Scientist: The target is an ABM domain-containing protein from Pseudomonadota, with this sequence: MIAVSARVLLASPQDTERFCELAVGLIEPTRQEPGCTLYAMARDIADDCVVWISEEWDSNAHLDAHLRTDHIAQFLGELANVNIVSMEDKKYEVSSVGHVEMPPATNA

The starting binder is a nanobody: QVQLVESGGGLVQAGGSLRLSCAASGRTSSILRMGWFRQAPGKEREFVAVVNMYIPKTDYAHSVKGRFTISRDNAKNTVYLQMNSLKPEDTAVYYCAVEALPGRPGEFNYWGQGTQVTVSS

Modelled complex:
């Protein structure tokens, strides 16, 4: 399984709105792609200029196919109109998936 | 980091043609647009042509429209400038430039070393 985390820093809240307007068109087509188990974008609750992208794919081959789709190409072509300060992404090759176990309550 | 290498410059008689090439290497997945600028002796660098690497969109300076054609080969990360009906006024150093993420709209943030085009009468 492949996980991807990306952080996009926009130059202003207005650029953030413009990014989101362009990006919303990616969501449903991407979620329907083979091997996509998670595809979500979220605004950072502490910074009006930050958007996070969270993705999970069955394999590198599925992620590679996603990156060649027409909806990604259209989106990237239109990003030339958005003032982006930085983009940082990380890809994780995941060996196992599980739930977070909360510690027991204390002082009962 | 994006590196750009231009080629195809030279000496040509007026009315002739040249084809410039620019090959990109490094972090080429971040490139949104590639284009050409030129600088004649004693003049400011000026825009010539640009192509979007993802959608079929090009733009040209008025002075070259109809004579120059920009094209791209994404498999090679290369753009070409076909220059036809060349005039002595087209004599300049031609620079390849890219607009890569992150950055401002319209800001070309990586540049090649330039290739000389000389058009004799």
């Amino acid at each position: 399984m492949i996980a991807v985390s990306a952080r996009v820093l926009l130059a202003s809240p207005q650029d953030t709105e413009r990014f989101c307007e362009l990006a919303v068109g990616l969501i449903e087509p991407t979620r329907q792609e083979p091997g996509c188990t998670l595809y979500a974008m979220a605004r950072d609750i502490a910074d009006d200029c930050v958007v996070w992208i969270s993705e999970e794919w069955d394999s590198n081959a599925h992620l590679d196919a996603h990156l060649r789709t027409d909806h990604i190409a259209q989106f990237l072509g239109e990003l030339a109109n958005v003032n982006i300060v930085s983009m940082e992404d990380k890809k994780y090759e995941v060996s196992s998936v599980g739930h977070v176990e909360m510690p027991p309550a204390t002082n009962a | 980091q994006v590196q750009l290498v231009e080629s195809g410059g030279g000496l040509v008689q007026a009315g002739g043609s040249l084809r410039l090439s620019c090959a990109a290497s490094g972090r080429t997945s971040s490139i949104l647009r590639m284009g050409w600028f030129r600088q004649a002796p004693g003049k400011e660098r000026e825009f010539v042509a640009v192509v979007n690497m993802y959608i079929p969109k090009t733009d040209y300076a008025h002075s070259v429209k109809g004579r120059f054609t920009i094209s791209r080969d994404n498999a090679k990360n290369t753009v070409y400038l076909q220059m036809n009906s060349l005039k002595p006024e087209d004599t300049a150093v031609y620079y390849c430039a890219v607009e890569a993420l992150p950055g401002r709209p319209g800001e070309f943030n990586y540049w090649g070393q330039g290739t000389q085009v000389t058009v004799s009468s």

How does it sit on the target?

Colleague: It has no reliably predicted position, so we can't assign it any contacts. All the structures and binding effects we discuss are inferred by computation, and none is an experimental observation. Residues are numbered sequentially along each chain, without an antibody numbering scheme.

Scientist: What does Y54F, in the binder's CDR2 loop, do?

Colleague: Predicted affinity decreases. Phenylalanine keeps the aromatic ring of Tyr54 and drops its hydroxyl, but neither version has a dependable placement, so contacts can't explain the difference.

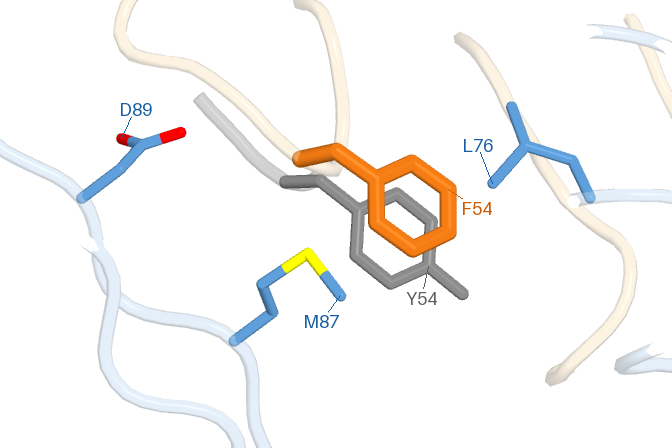
Y54F overlaid near target Leu76, Met87 and Asp89, with the old side chain gray, the new one orange and target residues blue. The close-ups each come from a single predicted structure, whose polar contacts are dashed; only those that persist from model to model count as bonds in the text.

Scientist: How about I55Q in CDR2 with R104L in CDR3?

Colleague: That mutant has lower predicted affinity than the starting design. One position gains a polar amide while the other trades a positive charge for a hydrophobic group. The binding position stays uncertain, and the two effects can't be separated.

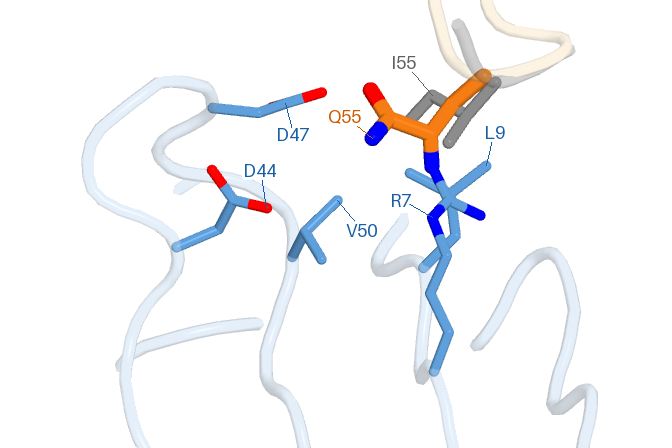
An overlay of I55Q, with target Arg7, Leu9, Asp44, Asp47 and Val50.

Scientist: And R104Q on its own?

Colleague: It is predicted to diminish binding. Glutamine keeps this CDR3 position polar but removes its charge. Without a trustworthy model of the complex, I can't say whether that charge has a partner.

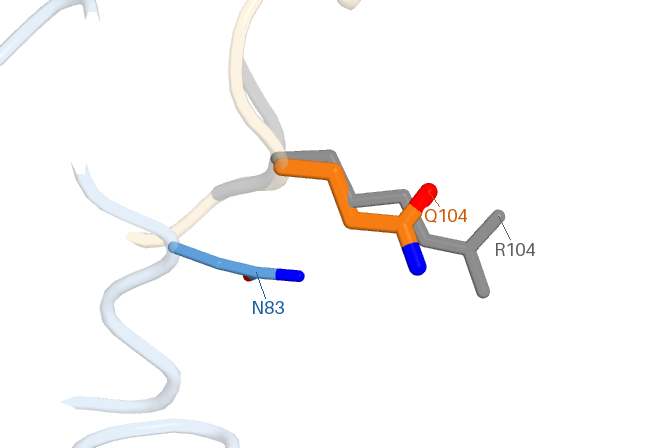
R104Q shown with target Asn83.

Scientist: What if neighbors in CDR2 change together, as in Y54L and I55V?

Colleague: Predicted affinity is lower. Both side chains stay hydrophobic but shrink, and position 54 loses its ring. The nanobody still finds no clear site, so the cause is unresolved.

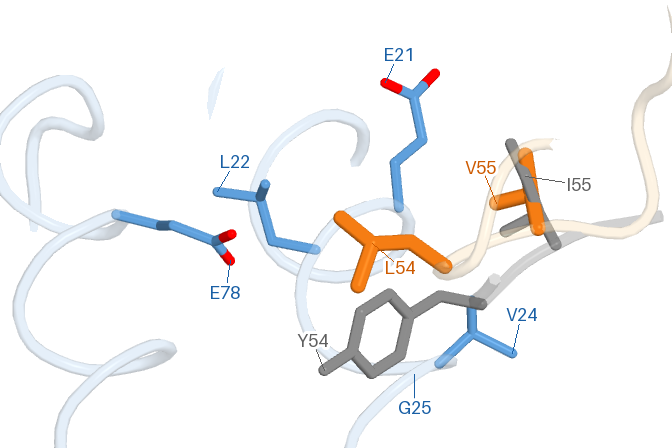
Y54L and I55V superimposed, with target Glu21, Leu22, Val24, Gly25 and Glu78.

Scientist: What about Y54R with L101Y?

Colleague: The pair is predicted to diminish binding. It puts a positive charge in CDR2 and a larger, aromatic side chain in CDR3, without producing a well-defined interface to interpret.

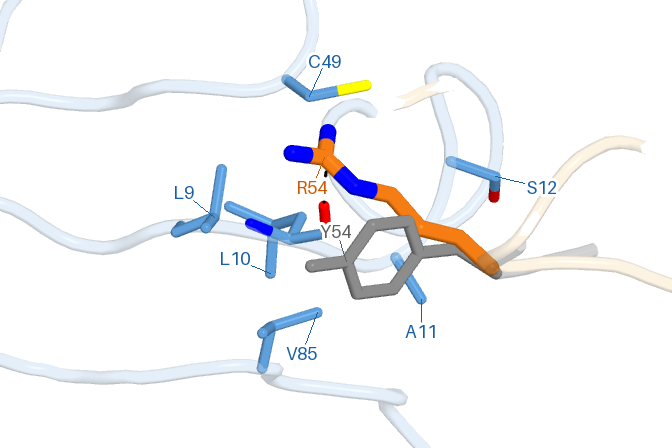
An overlay of Y54R, with target residues including Leu9, Leu10, Cys49 and Val85.

Scientist: Suppose serine goes into both loops, with I55S and G103S?

Colleague: Predicted affinity decreases. CDR2 loses a branched hydrophobic side chain, and CDR3 loses some of the backbone freedom that glycine allows. Either could matter, but the placement is too uncertain to tell.

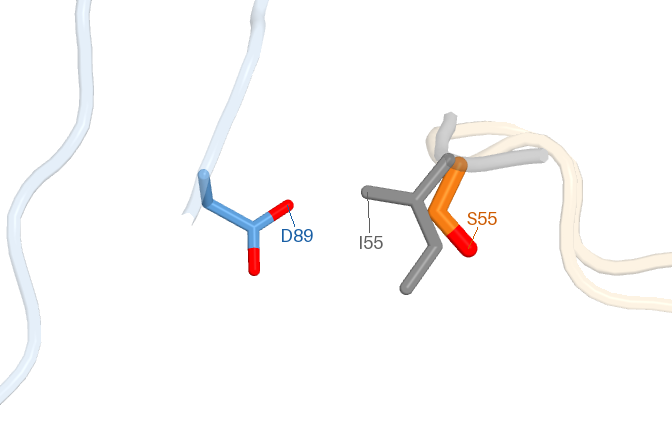
I55S from the double mutant, overlaid near target Asp89.

Scientist: How does I55S fare alone?

Colleague: Its predicted affinity is also lower, so this mutation is unfavorable even without G103S. That may reflect a preference for hydrophobic bulk at position 55, though there are no reliable contacts to check. The starting design remains the best design so far.

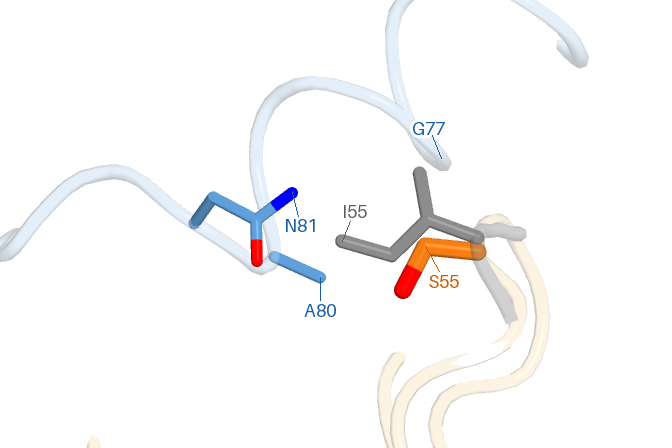
An overlay of I55S alone, with target Gly77, Ala80 and Asn81.

Scientist: What happens with K57R in CDR2 and P105A in CDR3?

Colleague: Predicted affinity increases, and both mutations are carried forward. The nanobody now has a defined position, against a target helix and the loop that follows it. Binder Arg57 forms a salt bridge with Glu78 in that helix. Binder Ala105 rests against target Asn81 and Val82, and its backbone hydrogen-bonds to Asn83. Proline has no backbone NH and restricts the chain's shape, so alanine may let CDR3 fit the target loop, although this mutant alone can't divide the credit.

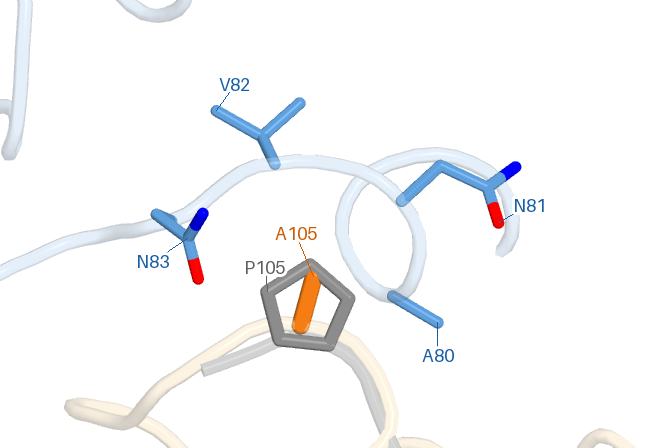
P105A beside target Ala80, Asn81, Val82 and Asn83.

Scientist: What does A105P do, restoring the proline while keeping Arg57?

Colleague: Predicted affinity decreases sharply. Where Ala105 lies along target Asn81, Val82 and Asn83, the proline version has no dependable placement at all. Arg57 is therefore not enough by itself, and the result fits the idea that this CDR3 position needs a backbone free of proline's ring. Ala105 stays.

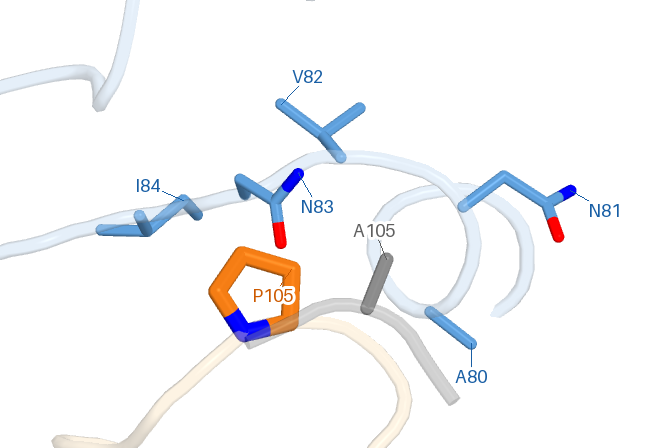
A105P superimposed, with target residues Ala80 through Ile84.

Scientist: And G103L with R104S, in the same loop?

Colleague: Together they are predicted to diminish binding greatly. In the best design so far, binder Gly103 makes a backbone-to-backbone hydrogen bond with target Ile84, while Arg104 only grazes target Asn83. The mutant loses its defined position. I suspect that leucine disturbs the close backbone approach that glycine permits, but the loss of arginine could contribute.

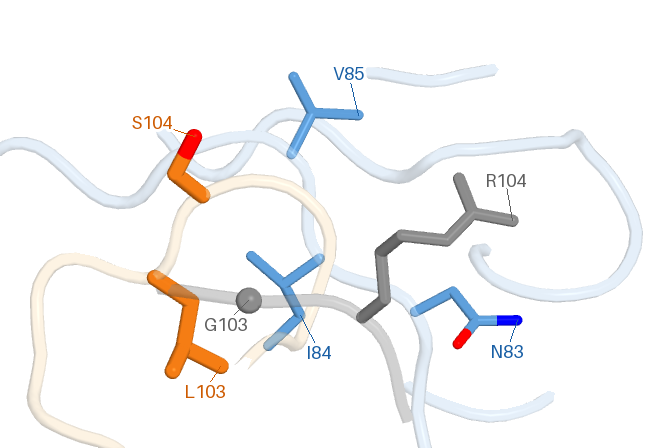
G103L and R104S with target Asn83, Ile84 and Val85.

Scientist: What comes of pairing Y54L in CDR2 with P102L in CDR3?

Colleague: Predicted affinity is far lower. Before the change, binder Tyr54 lies against Ala73 and Leu76 of the target helix, and Pro102 against target Ile84, Val85 and Ser86, where the loop runs into a strand. Afterward, the complex can't be modelled with confidence. Leucine is hydrophobic, but it may be a poor substitute for a flat aromatic ring, a rigid proline, or both.

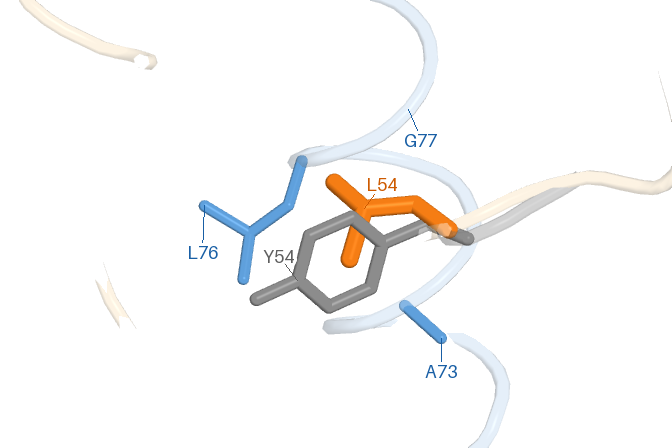
An overlay of Y54L, with target Ala73, Leu76 and Gly77.

Scientist: How about E99Y, near the start of CDR3?

Colleague: It is predicted to boost binding, and it joins the best design so far. Binder Glu99 sits against target Ala80. Tyrosine keeps that contact and adds a hydrogen bond to the backbone of target Val82. The gain could come from that bond, or from removing a charge beside a small nonpolar residue, since shielding a carboxylate from water is costly.

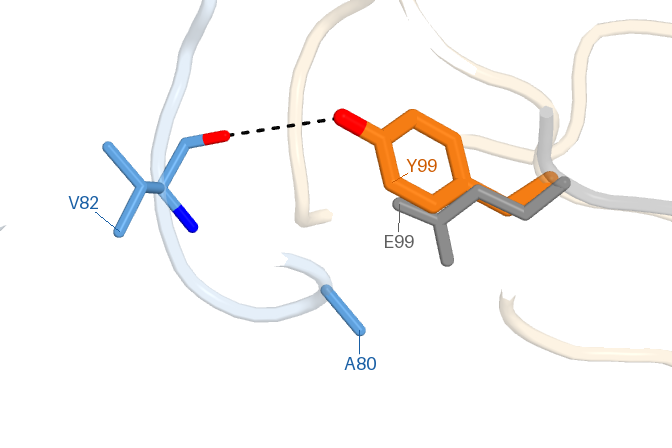
E99Y with target Ala80 and Val82.

Scientist: What does a proline do at position 104, with R104P?

Colleague: Predicted affinity is about the same, so Arg104 is kept. Arginine and proline both make only glancing contact with target Asn83, which may be why such a different side chain is tolerated in this design. The effect of proline depends on its exact place in the loop, as the contrast with position 105 shows.

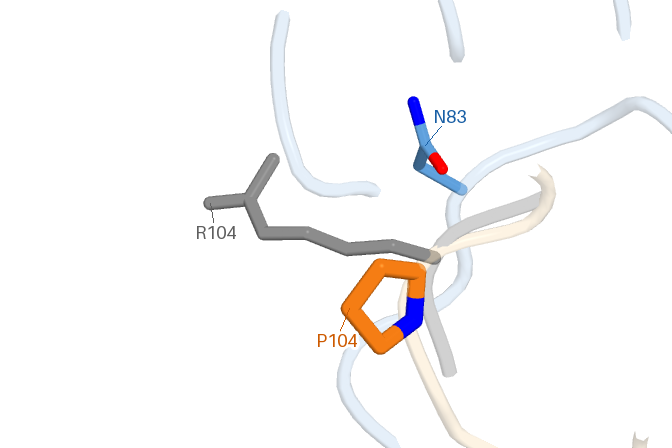
R104P next to target Asn83.

Scientist: And Y54F in the present design?

Colleague: Predicted affinity is essentially unchanged, and Tyr54 stays. Phenylalanine covers target Ala73 and Leu76 as tyrosine does, and also touches Gly77. The ring seems to do most of the work in this arrangement. The same mutation is unfavorable in the starting design, though, so I wouldn't call the hydroxyl dispensable everywhere.

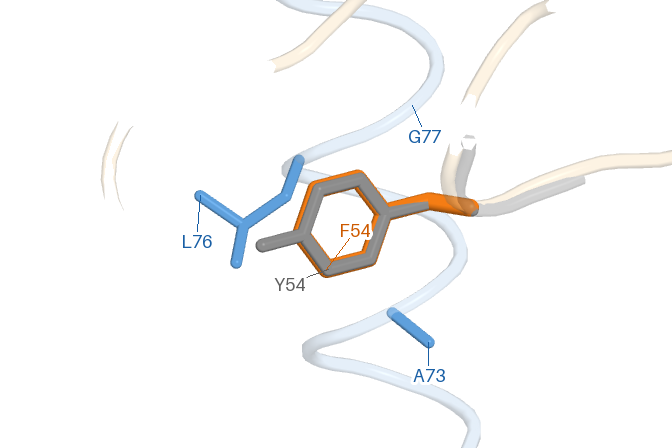
Y54F beside target Ala73, Leu76 and Gly77.

Scientist: What about Y54T together with A105M?

Colleague: Predicted affinity decreases steeply. Binder Tyr54 on the target helix and Ala105 on the target loop give way to a model with no settled interface. Threonine offers much less packing surface than a ring, while methionine may be too long for the space beside target Asn81 and Val82. Either or both could be responsible.

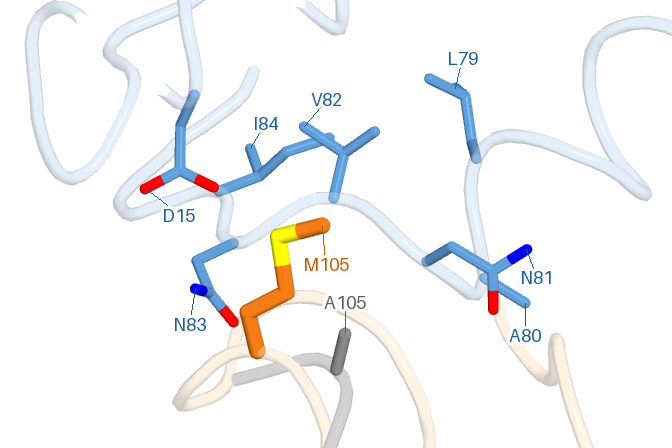
A105M overlaid, with target Asp15 and residues Leu79 through Ile84.

Scientist: Over in CDR1, what do S29F and S30I do?

Colleague: Predicted affinity is higher, and both are carried forward. Neither serine has a consistent contact with the target. Binder Ile30 now reaches target Leu76, a natural match between hydrophobic side chains, while Phe29 still has no steady partner. That makes Ile30 the likelier contributor, but no mutant separates them, and Phe29 might influence the loop's shape.

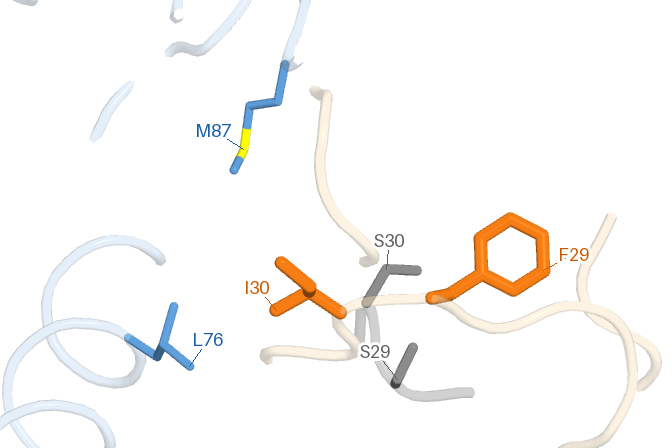
S30I and S29F with target Leu76 and Met87.

Scientist: Back in CDR3, what is the effect of Y99Q?

Colleague: Predicted affinity increases greatly, making this the best design so far. With the CDR1 mutations in place, binder Tyr99 touches target Ala80 but no longer shows its bond to Val82. Gln99 keeps the Ala80 contact and hydrogen-bonds to that residue's backbone. Further along CDR3, Ala105 regains contact with target Val82, and Gly106 gains a backbone-to-backbone hydrogen bond with target Ala80. Glutamine is slimmer than tyrosine and, unlike the original glutamate, is neutral and can donate a hydrogen bond. That combination may let the whole loop settle more closely.

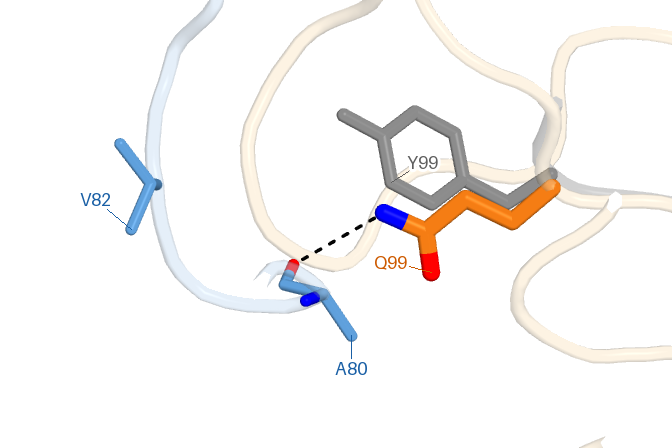
Y99Q with target Ala80 and Val82.

Scientist: And Y54V in CDR2?

Colleague: It is predicted to diminish binding substantially. Valine still touches target Ala73 and Leu76, as tyrosine does, but the surrounding interface shifts. Binder Arg33 loses contact with target Ala80, Asn52 loses its hydrogen bond to the backbone of target Gly77, and Ile55 comes away from target Gln74. A new contact between binder Leu101 and target Leu79 apparently doesn't compensate. The ring may hold the binder at a spacing that suits its neighbors, which short, branched valine cannot do.

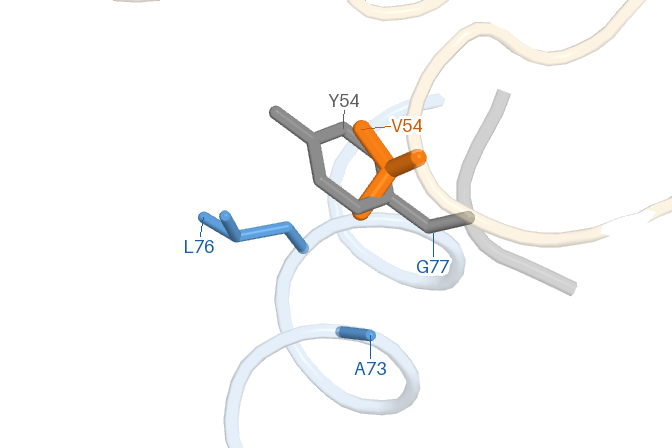
Y54V beside target Ala73, Leu76 and Gly77.

Scientist: Which design is best overall?

Colleague: The one carrying S29F, S30I, K57R, E99Q and P105A. Its predicted affinity is far higher than the starting design's, and its interface is modelled with confidence. Its sequence is: QVQLVESGGGLVQAGGSLRLSCAASGRTFIILRMGWFRQAPGKEREFVAVVNMYIPRTDYAHSVKGRFTISRDNAKNTVYLQMNSLKPEDTAVYYCAVQALPGRAGEFNYWGQGTQVTVSS

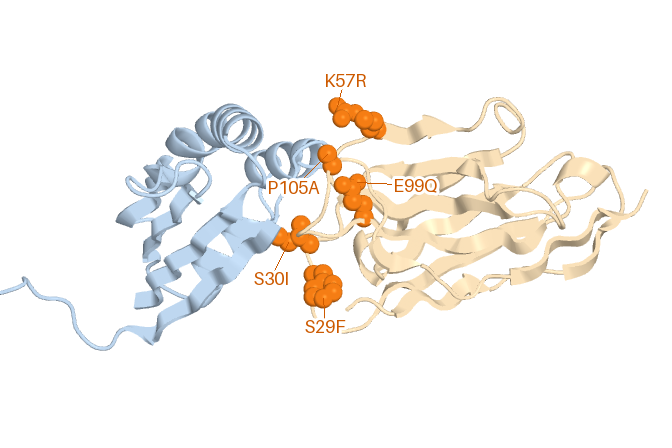
The whole final complex, with the target pale blue, the binder pale orange and the side chains that differ from the start as orange spheres.

Scientist: So what does this target want from a binder?

Colleague: The predictions favor a binder that follows the target's helix, loop and strand from Ala73 to Met87, combining hydrophobic packing with backbone hydrogen bonds.

Along the helix, they favor an aromatic ring at binder position 54, over target Ala73 and Leu76. Around it, the binder's hydrophobic Ile30 and Ile55 add packing, Asn52 bonds to the backbone of target Gly77, and positive Arg57 pairs with target Glu78. Binder Leu32 and Arg33 meet target Ala80 just past the helix. The individual benefits of Ile30 and Arg57 remain inferences, since each arrives with another mutation.

Along the loop and strand, they favor a neutral amide at binder position 99, with nonpolar Leu101 and Pro102 covering the target from Ile84 to Met87. The small binder residues Gly103, Ala105 and Gly106 supply backbone hydrogen bonds, while position 104 contributes little direct contact.

They argue against proline at 105 and valine at 54. With less certainty, because the evidence comes from paired mutations, they also discourage other nonaromatic residues at 54, replacing Pro102, and adding bulk at 103 or 105.